Editing a minibinder against a Thiomonas nitroreductase

The starting design is a 91-residue minibinder that lays its second helix across a largely hydrophobic patch of the target, with its third helix and the following loop alongside. The target is an NADH dehydrogenase/NAD(P)H nitroreductase from Thiomonas arsenitoxydans, possibly a single domain of it. All structures and binding outcomes here come from a prediction model rather than from experiment.

Target sequence: MILPWRFVHVSDAGRQRLGEAFVQALLERDPDATAQQRSEARAKAARAPFLALAIARPHDDASPEIPPRERLVSLGCALQNMLLLAHAQGFGAGLVSGQAMESRALRDLFRLADNEQAVCFIAVGTVAKAKTSRVRPSPVDFVETL

Starting design: DDFDFDFDDDDDFDFDFDNMGDPDERRKLIMYFFVQPDKLSDKQKIMALFLMALAVGSPKVQAKLLSTRNLKDLSREDRVELAREVIEEMQ

Here is the predicted structure of the unmutated complex.
């Protein structure tokens, strides 16, 4: 049985390669990117003490009865477990994505198979500053009865 | 007591994500996390949390992990037992 997702931890040694991949992903979408923009893209790879890429496998011919959307929900549950566990132990955690997720550069770096999609990074570190809670919608805005 | 997982000062704590394919290294990291967390760096603690988040499927164990904000509020015996529950789920 193939799991509907996998994770790739980005080692300290791998952060330089990831930074170059972010630069190449930027150049794919903006060939005229300035040196400052390229430097900022590279710097994203050095953030957070822990960084891992979440990779979805939304399609699996060996288990066609499981819809792709359920596979993505499974990945979301795994990510939420990590966010909650990190918080419970006093760490900060967040999901980080962006246009690089669709890039050839990240696909090549992480050796994504044809049936794999980069979804987001999960970043975990020590909390330097408390974050303000987001305003959430009222239940009447999104809950209906059949 | 031989059951306390009292790690010697000479122990090497070079836990690396590349070593976590070895079940004995995973078990050791998890035991350190619950019993002697002060021996782990923040990165090693985060590695333990990441492995547990992915491997522990039991709602009961997940709920215990989420409700335990400060491990030092638990007795050493309770921390050892929780570590064993987690390790069993990871196997």
């Amino acid at each position: 049985m193939i799991l509907p997702w996998r994770f790739v931890h980005v080692s300290d040694a791998g952060r330089q390669r990831l930074g170059e991949a972010f630069v190449q992903a930027l150049l794919e979408r903006d060939p005229d990117a300035t040196a400052q923009q390229r430097s900022e893209a590279r710097a994203k790879a050095a953030r957070a003490p822990f960084l891992a890429l979440a990779i979805a496998r939304p399609h699996d011919d060996a288990s066609p009865e499981i819809p792709p959307r359920e596979r993505l929900v499974s990945l979301g549950c795994a990510l939420q477990n990590m966010l909650l566990l990190a918080h419970a132990q006093g760490f900060g955690a967040g999901l980080v994505s962006g246009q690089a997720m669709e890039s050839r550069a990240l696909r090549d770096l992480f050796r994504l198979a044809d049936n794999e999609q980069a979804v987001c990074f999960i970043a975990v570190g020590t909390v330097a500053k408390a974050k303000t809670s987001r305003v959430r919608p009222s239940p009447v805005d999104f809950v209906e009865t059949l | 007591d031989d059951f306390d997982f009292d790690f010697d000062d000479d122990d090497d704590f070079d836990f690396d994500f590349d070593n976590m394919g070895d079940p004995d290294e995973r078990r050791k990291l998890i035991m350190y996390f619950f019993v002697q967390p002060d021996k782990l760096s923040d990165k090693q603690k985060i590695m333990a949390l990441f492995l547990m988040a992915l491997a522990v499927g039991s709602p009961k164990v997940q709920a215990k992990l989420l409700s335990t904000r400060n491990l030092k509020d638990l007795s050493r015996e309770d921390r050892v037992e929780l570590a064993r529950e987690v390790i069993e789920e990871m196997q």

The binder's second helix places I46, L49, F50, A53 and L54 against the target, covering strand residues W5, F7, F50 and V124, loop residue F91 and part of a helix that carries N81, M82, L85 and Q89. Binder L65 and L66 lean on that same helix, and binder K43 forms a salt bridge with target D12. Both chains begin with an F50, so these need telling apart.

Round 1 changes Q to M at position 62, in the binder's third helix, and predicted affinity increases. The glutamine only grazes target N81, whereas methionine packs against both N81 and L85. A flexible nonpolar chain probably suits the neighbouring leucine better than an amide does. M62 enters the working design.

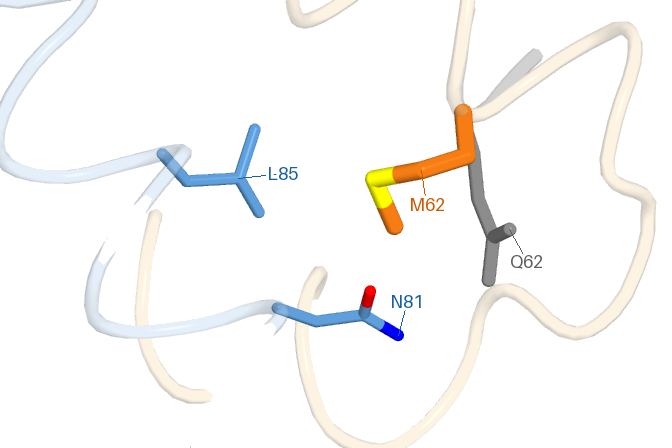
Q to M at position 62 beside target N81 and L85, with the old side chain gray, the new one orange and target residues blue. Here and below, any dashes link polar atoms that lie close in one sampled model; some don't hold up in repeat predictions, and the text doesn't count them.

In round 2, L to F at position 66 is predicted to be damaging. Both side chains rest on target L84 and L85, but with phenylalanine the binder shifts its pose. The ring gains no new partner and may be too bulky for the existing fit. L66 stays.

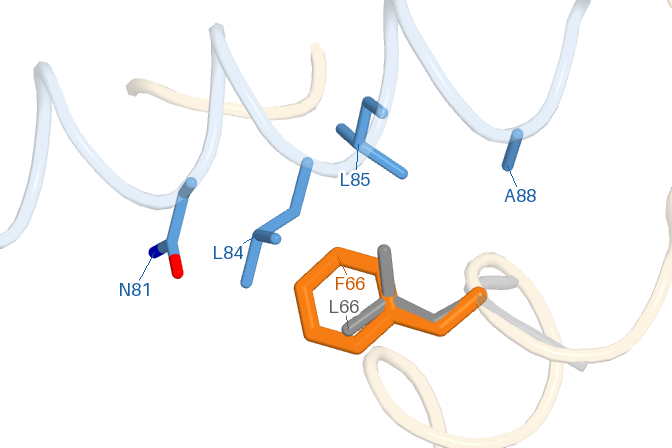
L to F at position 66, with target N81, L84, L85 and A88.

Round 3 tries L to I at position 54, in the second helix, which is predicted to be tolerated. Either isomer lies against target W5 and F7, so these aromatic residues seem indifferent to where the chain branches. With nothing gained, the working design keeps L54.

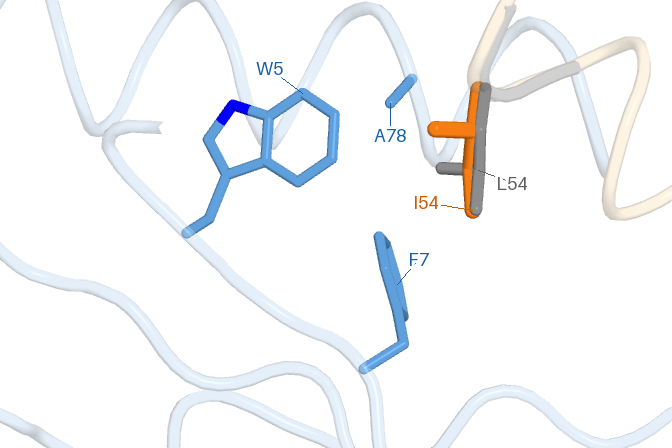
L to I at position 54, with target W5, F7 and A78.

Round 4 makes R to M at position 69, in the loop after the third helix, and the design is predicted to bind much more weakly. In the working design, arginine just brushes target A88 and Q89. Methionine settles onto A88, but the backbone hydrogen bond from binder T68 to target Q89 disappears. The new contact may come at the cost of the loop's geometry, and the edit is dropped.

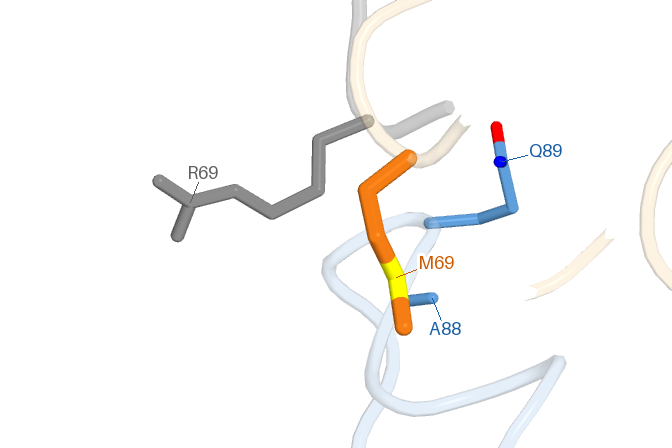
R to M at position 69, with target A88 and Q89.

With F to L at position 50 in round 5, predicted affinity is essentially unchanged. From the middle of the second helix, phenylalanine reaches target F7, F50, A52 and M82, while leucine reaches only F7 and M82. The smaller hydrophobic residue appears sufficient, but the edit is not adopted in this round.

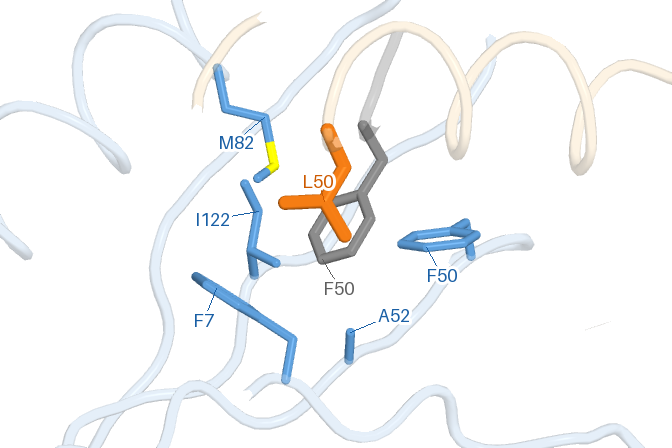
F to L at binder position 50, with target F7, F50, A52, M82 and I122.

Round 6, K to Q at position 43, is predicted to be tolerated. The salt bridge to target D12 gives way to a hydrogen bond with the backbone of target P49. One polar interaction plausibly compensates for the other. K43 remains.

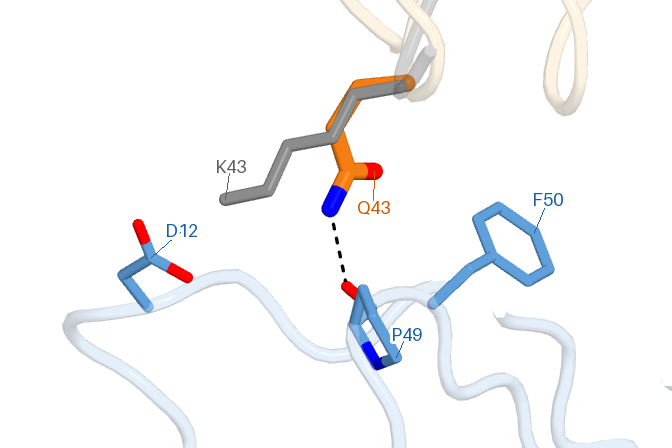
K to Q at position 43, with target D12, P49 and F50.

Round 7 pairs M to Q at position 62 with T to V at position 68, and the result is expected to be a weaker binder. Valine preserves the hydrogen bond to target Q89, as a backbone interaction allows, and binder M47 picks up target H9. Glutamine gives up the packing on target N81 and L85. Round 1 makes that reversal the likelier cause, although the valine is not tested alone. Neither edit is kept.

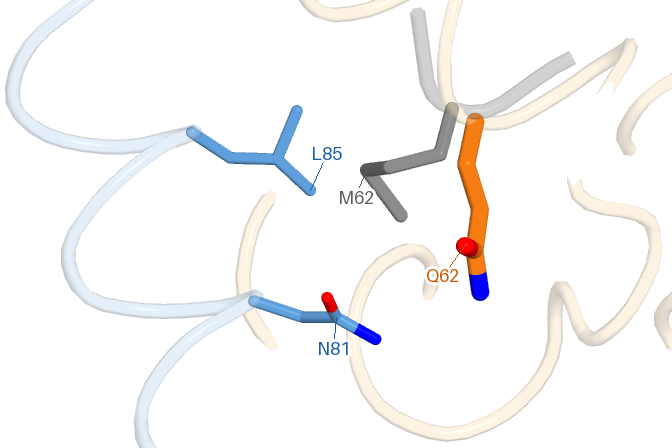
M to Q at position 62, with target N81 and L85.

In round 8, R to Q at position 69 leaves predicted binding about level. The pose moves, yet glutamine skims target A88 and Q89 much as arginine does. Read with round 4, this suggests that the position can do without a charge but prefers a polar residue. The working design retains R69.

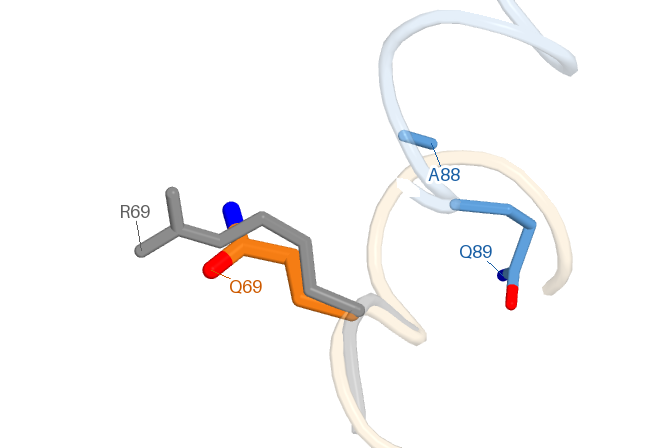
R to Q at position 69, with target A88 and Q89.

Round 9 combines F to L at position 50 with V to L at position 61, and the pair is predicted to be advantageous. L50 again keeps target F7 and M82 while releasing F50 and A52. Binder M47 now covers target F50, and binder L65 eases away from target L85. Position 61, in the third helix, has no lasting target contact with either residue. Since L50 alone was neutral, L61 seems to contribute, by itself or together with L50, perhaps by altering how the binder's helices settle. Both edits are carried forward.

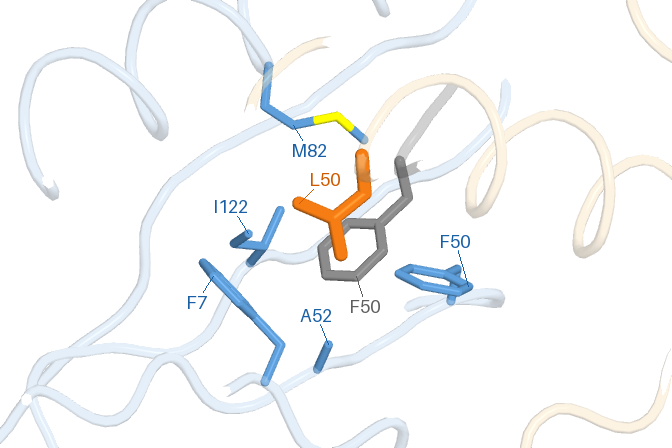
F to L at binder position 50, with target F7, F50, A52, M82 and I122.

Round 10 brings I to Y at position 46 and M to L at position 62, and predicted affinity decreases. Tyrosine retains target F50, F91 and V124 and extends to G125, while leucine meets N81 and L85 as methionine does. The pose shifts: binder D42 leaves target F91, binder L49 trades target Q89 for A86, and binder L65 returns to target L85. The larger ring may displace the second helix, but the two edits cannot be separated. Both are discarded.

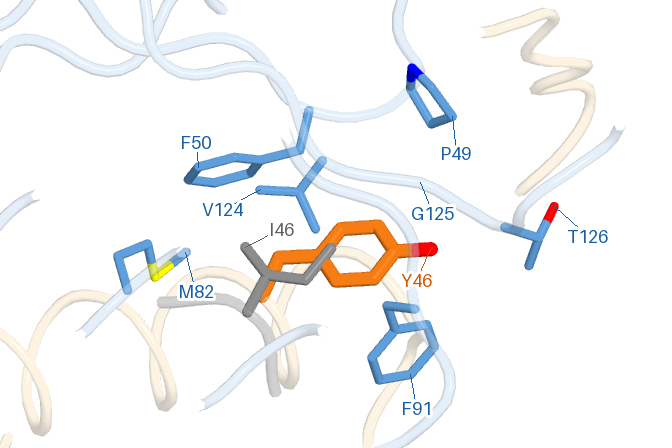
I to Y at position 46, with target residues including F50, F91, V124 and G125.

In round 11, a design with K to E at position 43 and M to W at position 62 is predicted to bind worse. Glutamate hydrogen-bonds to target H9 but puts a negative charge near D12, where there was a salt bridge. Tryptophan still lies on target N81 and L85, while binder L49 loses target M82. Charge repulsion, added bulk or both could be responsible, and the working design is unchanged.

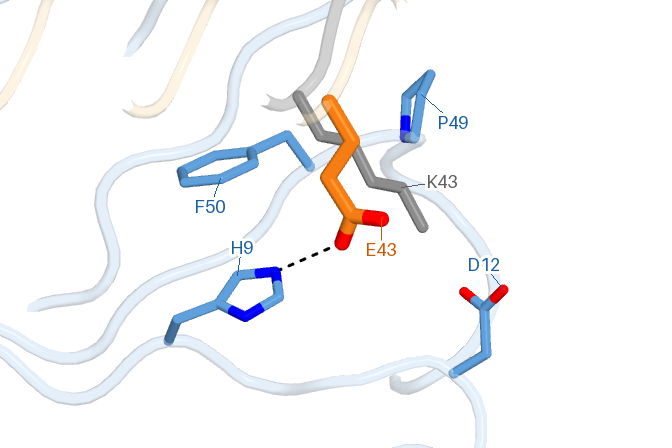
K to E at position 43, with target H9, D12, P49 and F50.

Round 12 changes L to P at position 71, a loop edit predicted to be neutral. Leucine has no persistent target contact, and proline only grazes Q89. Binder R69 gains a backbone hydrogen bond to target Q89, and binder F17 replaces M47 against target F50. These rearrangements seem to bring no net benefit, so L71 stays.

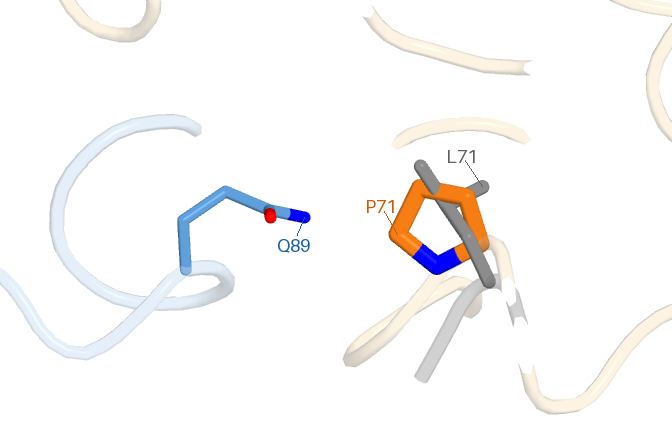
L to P at position 71, with target Q89.

Round 13 makes L to F at position 50 and M to Q at position 62, and predicted affinity decreases sharply. Phenylalanine regains target F50, which binder F17 also meets as M47 withdraws. Glutamine again loses target L85 and scarcely reaches N81. The loss agrees with the other comparisons of Q62 and M62, though F50 may also fit poorly in a binder that now has L61. The working design keeps L50 and M62.

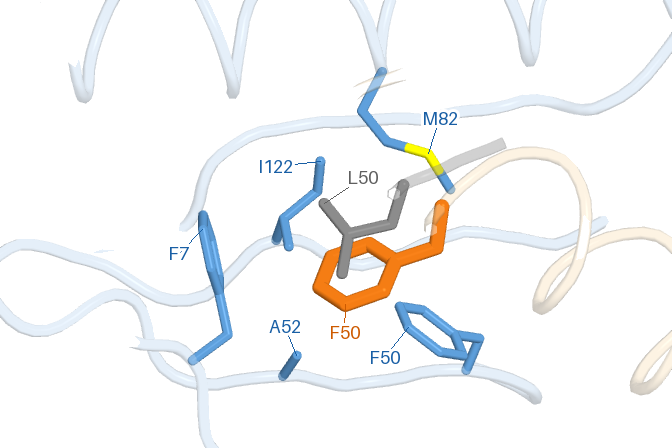
L to F at binder position 50, with target F7, F50, A52, M82 and I122.

Round 14 joins K to V at position 43 with A to L at position 53, and this is expected to be a far weaker binder. Valine forfeits the salt bridge and only brushes target H9, P49 and F50. Leucine adds target A78 to alanine's partners, N81 and M82, but its neighbours are disturbed: binder L49 exchanges target M82 for A86, L50 exchanges target F7 for F50, and M47 loses target F50. Since the salt bridge was replaceable in round 6, crowding at position 53 is a reasonable suspect, though valine also lacks glutamine's hydrogen bond. Neither edit survives.

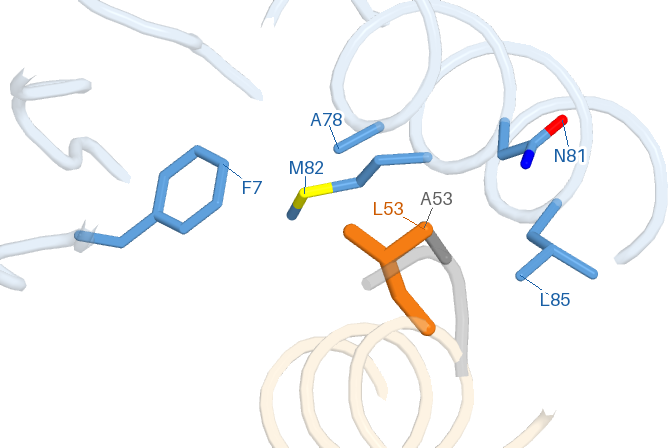
A to L at position 53, with target F7, A78, N81, M82 and L85.

In round 15, F to L at position 17 and A to I at position 53 are together predicted to be severely damaging. The smaller loop residue at 17 nearly loses target H9. Isoleucine touches target A78 and L85 as well as N81 and M82, and binder M47 comes off target F50. Both designs that enlarge A53 thus fare badly despite its added contacts, which suggests a tight space between helices, although each carries a second edit. F17 and A53 remain.

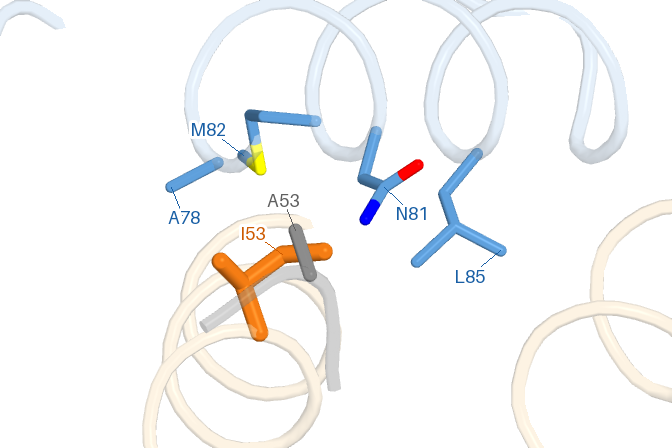
A to I at position 53, with target A78, N81, M82 and L85.

Round 16 tries D to E at position 9, and predicted affinity holds steady. Neither residue makes stable contact with the target from this binder loop, and the charge is conserved, so little change is unsurprising. The edit is not taken up.

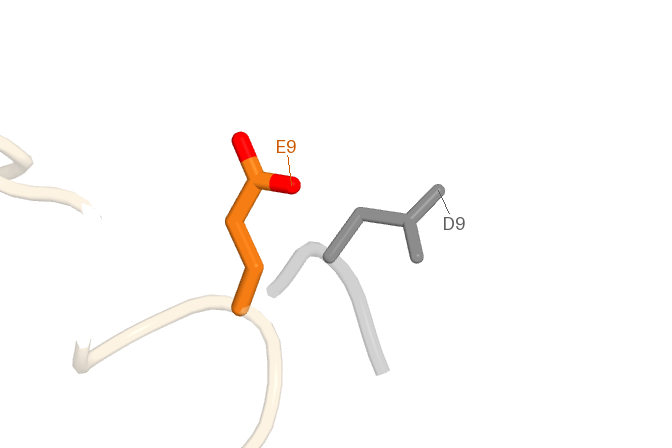
D to E at position 9, with the old binder laid onto the new pose and no target residue near enough to draw.

Round 17 changes L to F at position 65, and the design is predicted to bind far worse. Leucine is only lightly in touch with target L85. Phenylalanine packs against it, but binder L49 loses target M82 and the backbone hydrogen bond from binder T68 to target Q89 breaks. The ring may act as a wedge, improving its own contact while loosening others. L65 stays.

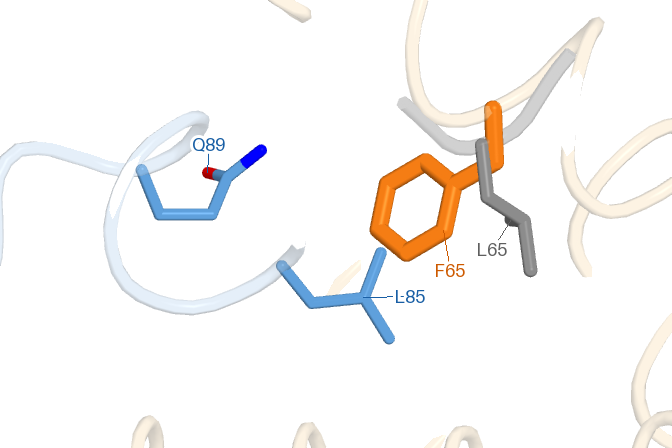
L to F at position 65, with target L85 and Q89.

The best design overall is the working design from round 9, carrying F to L at position 50, V to L at position 61 and Q to M at position 62. It is predicted to bind much more tightly than the starting design, and its interface is modelled with confidence.

Final design: DDFDFDFDDDDDFDFDFDNMGDPDERRKLIMYFFVQPDKLSDKQKIMALLLMALAVGSPKLMAKLLSTRNLKDLSREDRVELAREVIEEMQ

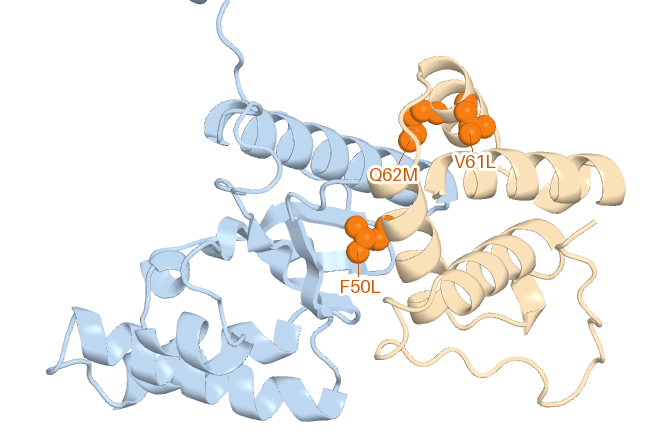
The final complex, with the target pale blue, the binder pale orange and side chains that differ from the start as orange spheres.

For this target, the predictions favor a helix of moderately sized hydrophobic residues: I46 against target F50, F91 and V124, L49 against M82, L85, Q89 and F91, L50 against F7 and M82, and leucine or isoleucine at 54 against W5 and F7. Position 53, facing target N81 and M82, appears best left small. On the third helix they favor methionine at 62 over target N81 and L85, leucines at 65 and 66, and L61 in combination with L50.

At the edges, the predictions favor lysine or glutamine at 43 near target D12, a polar residue at 69, and an intact backbone hydrogen bond from position 68 to target Q89. They disfavor phenylalanine at 65 or 66 and glutamine at 62. On the less certain evidence of paired edits, they also argue against larger residues at 46 or 53 and a negative charge beside target D12.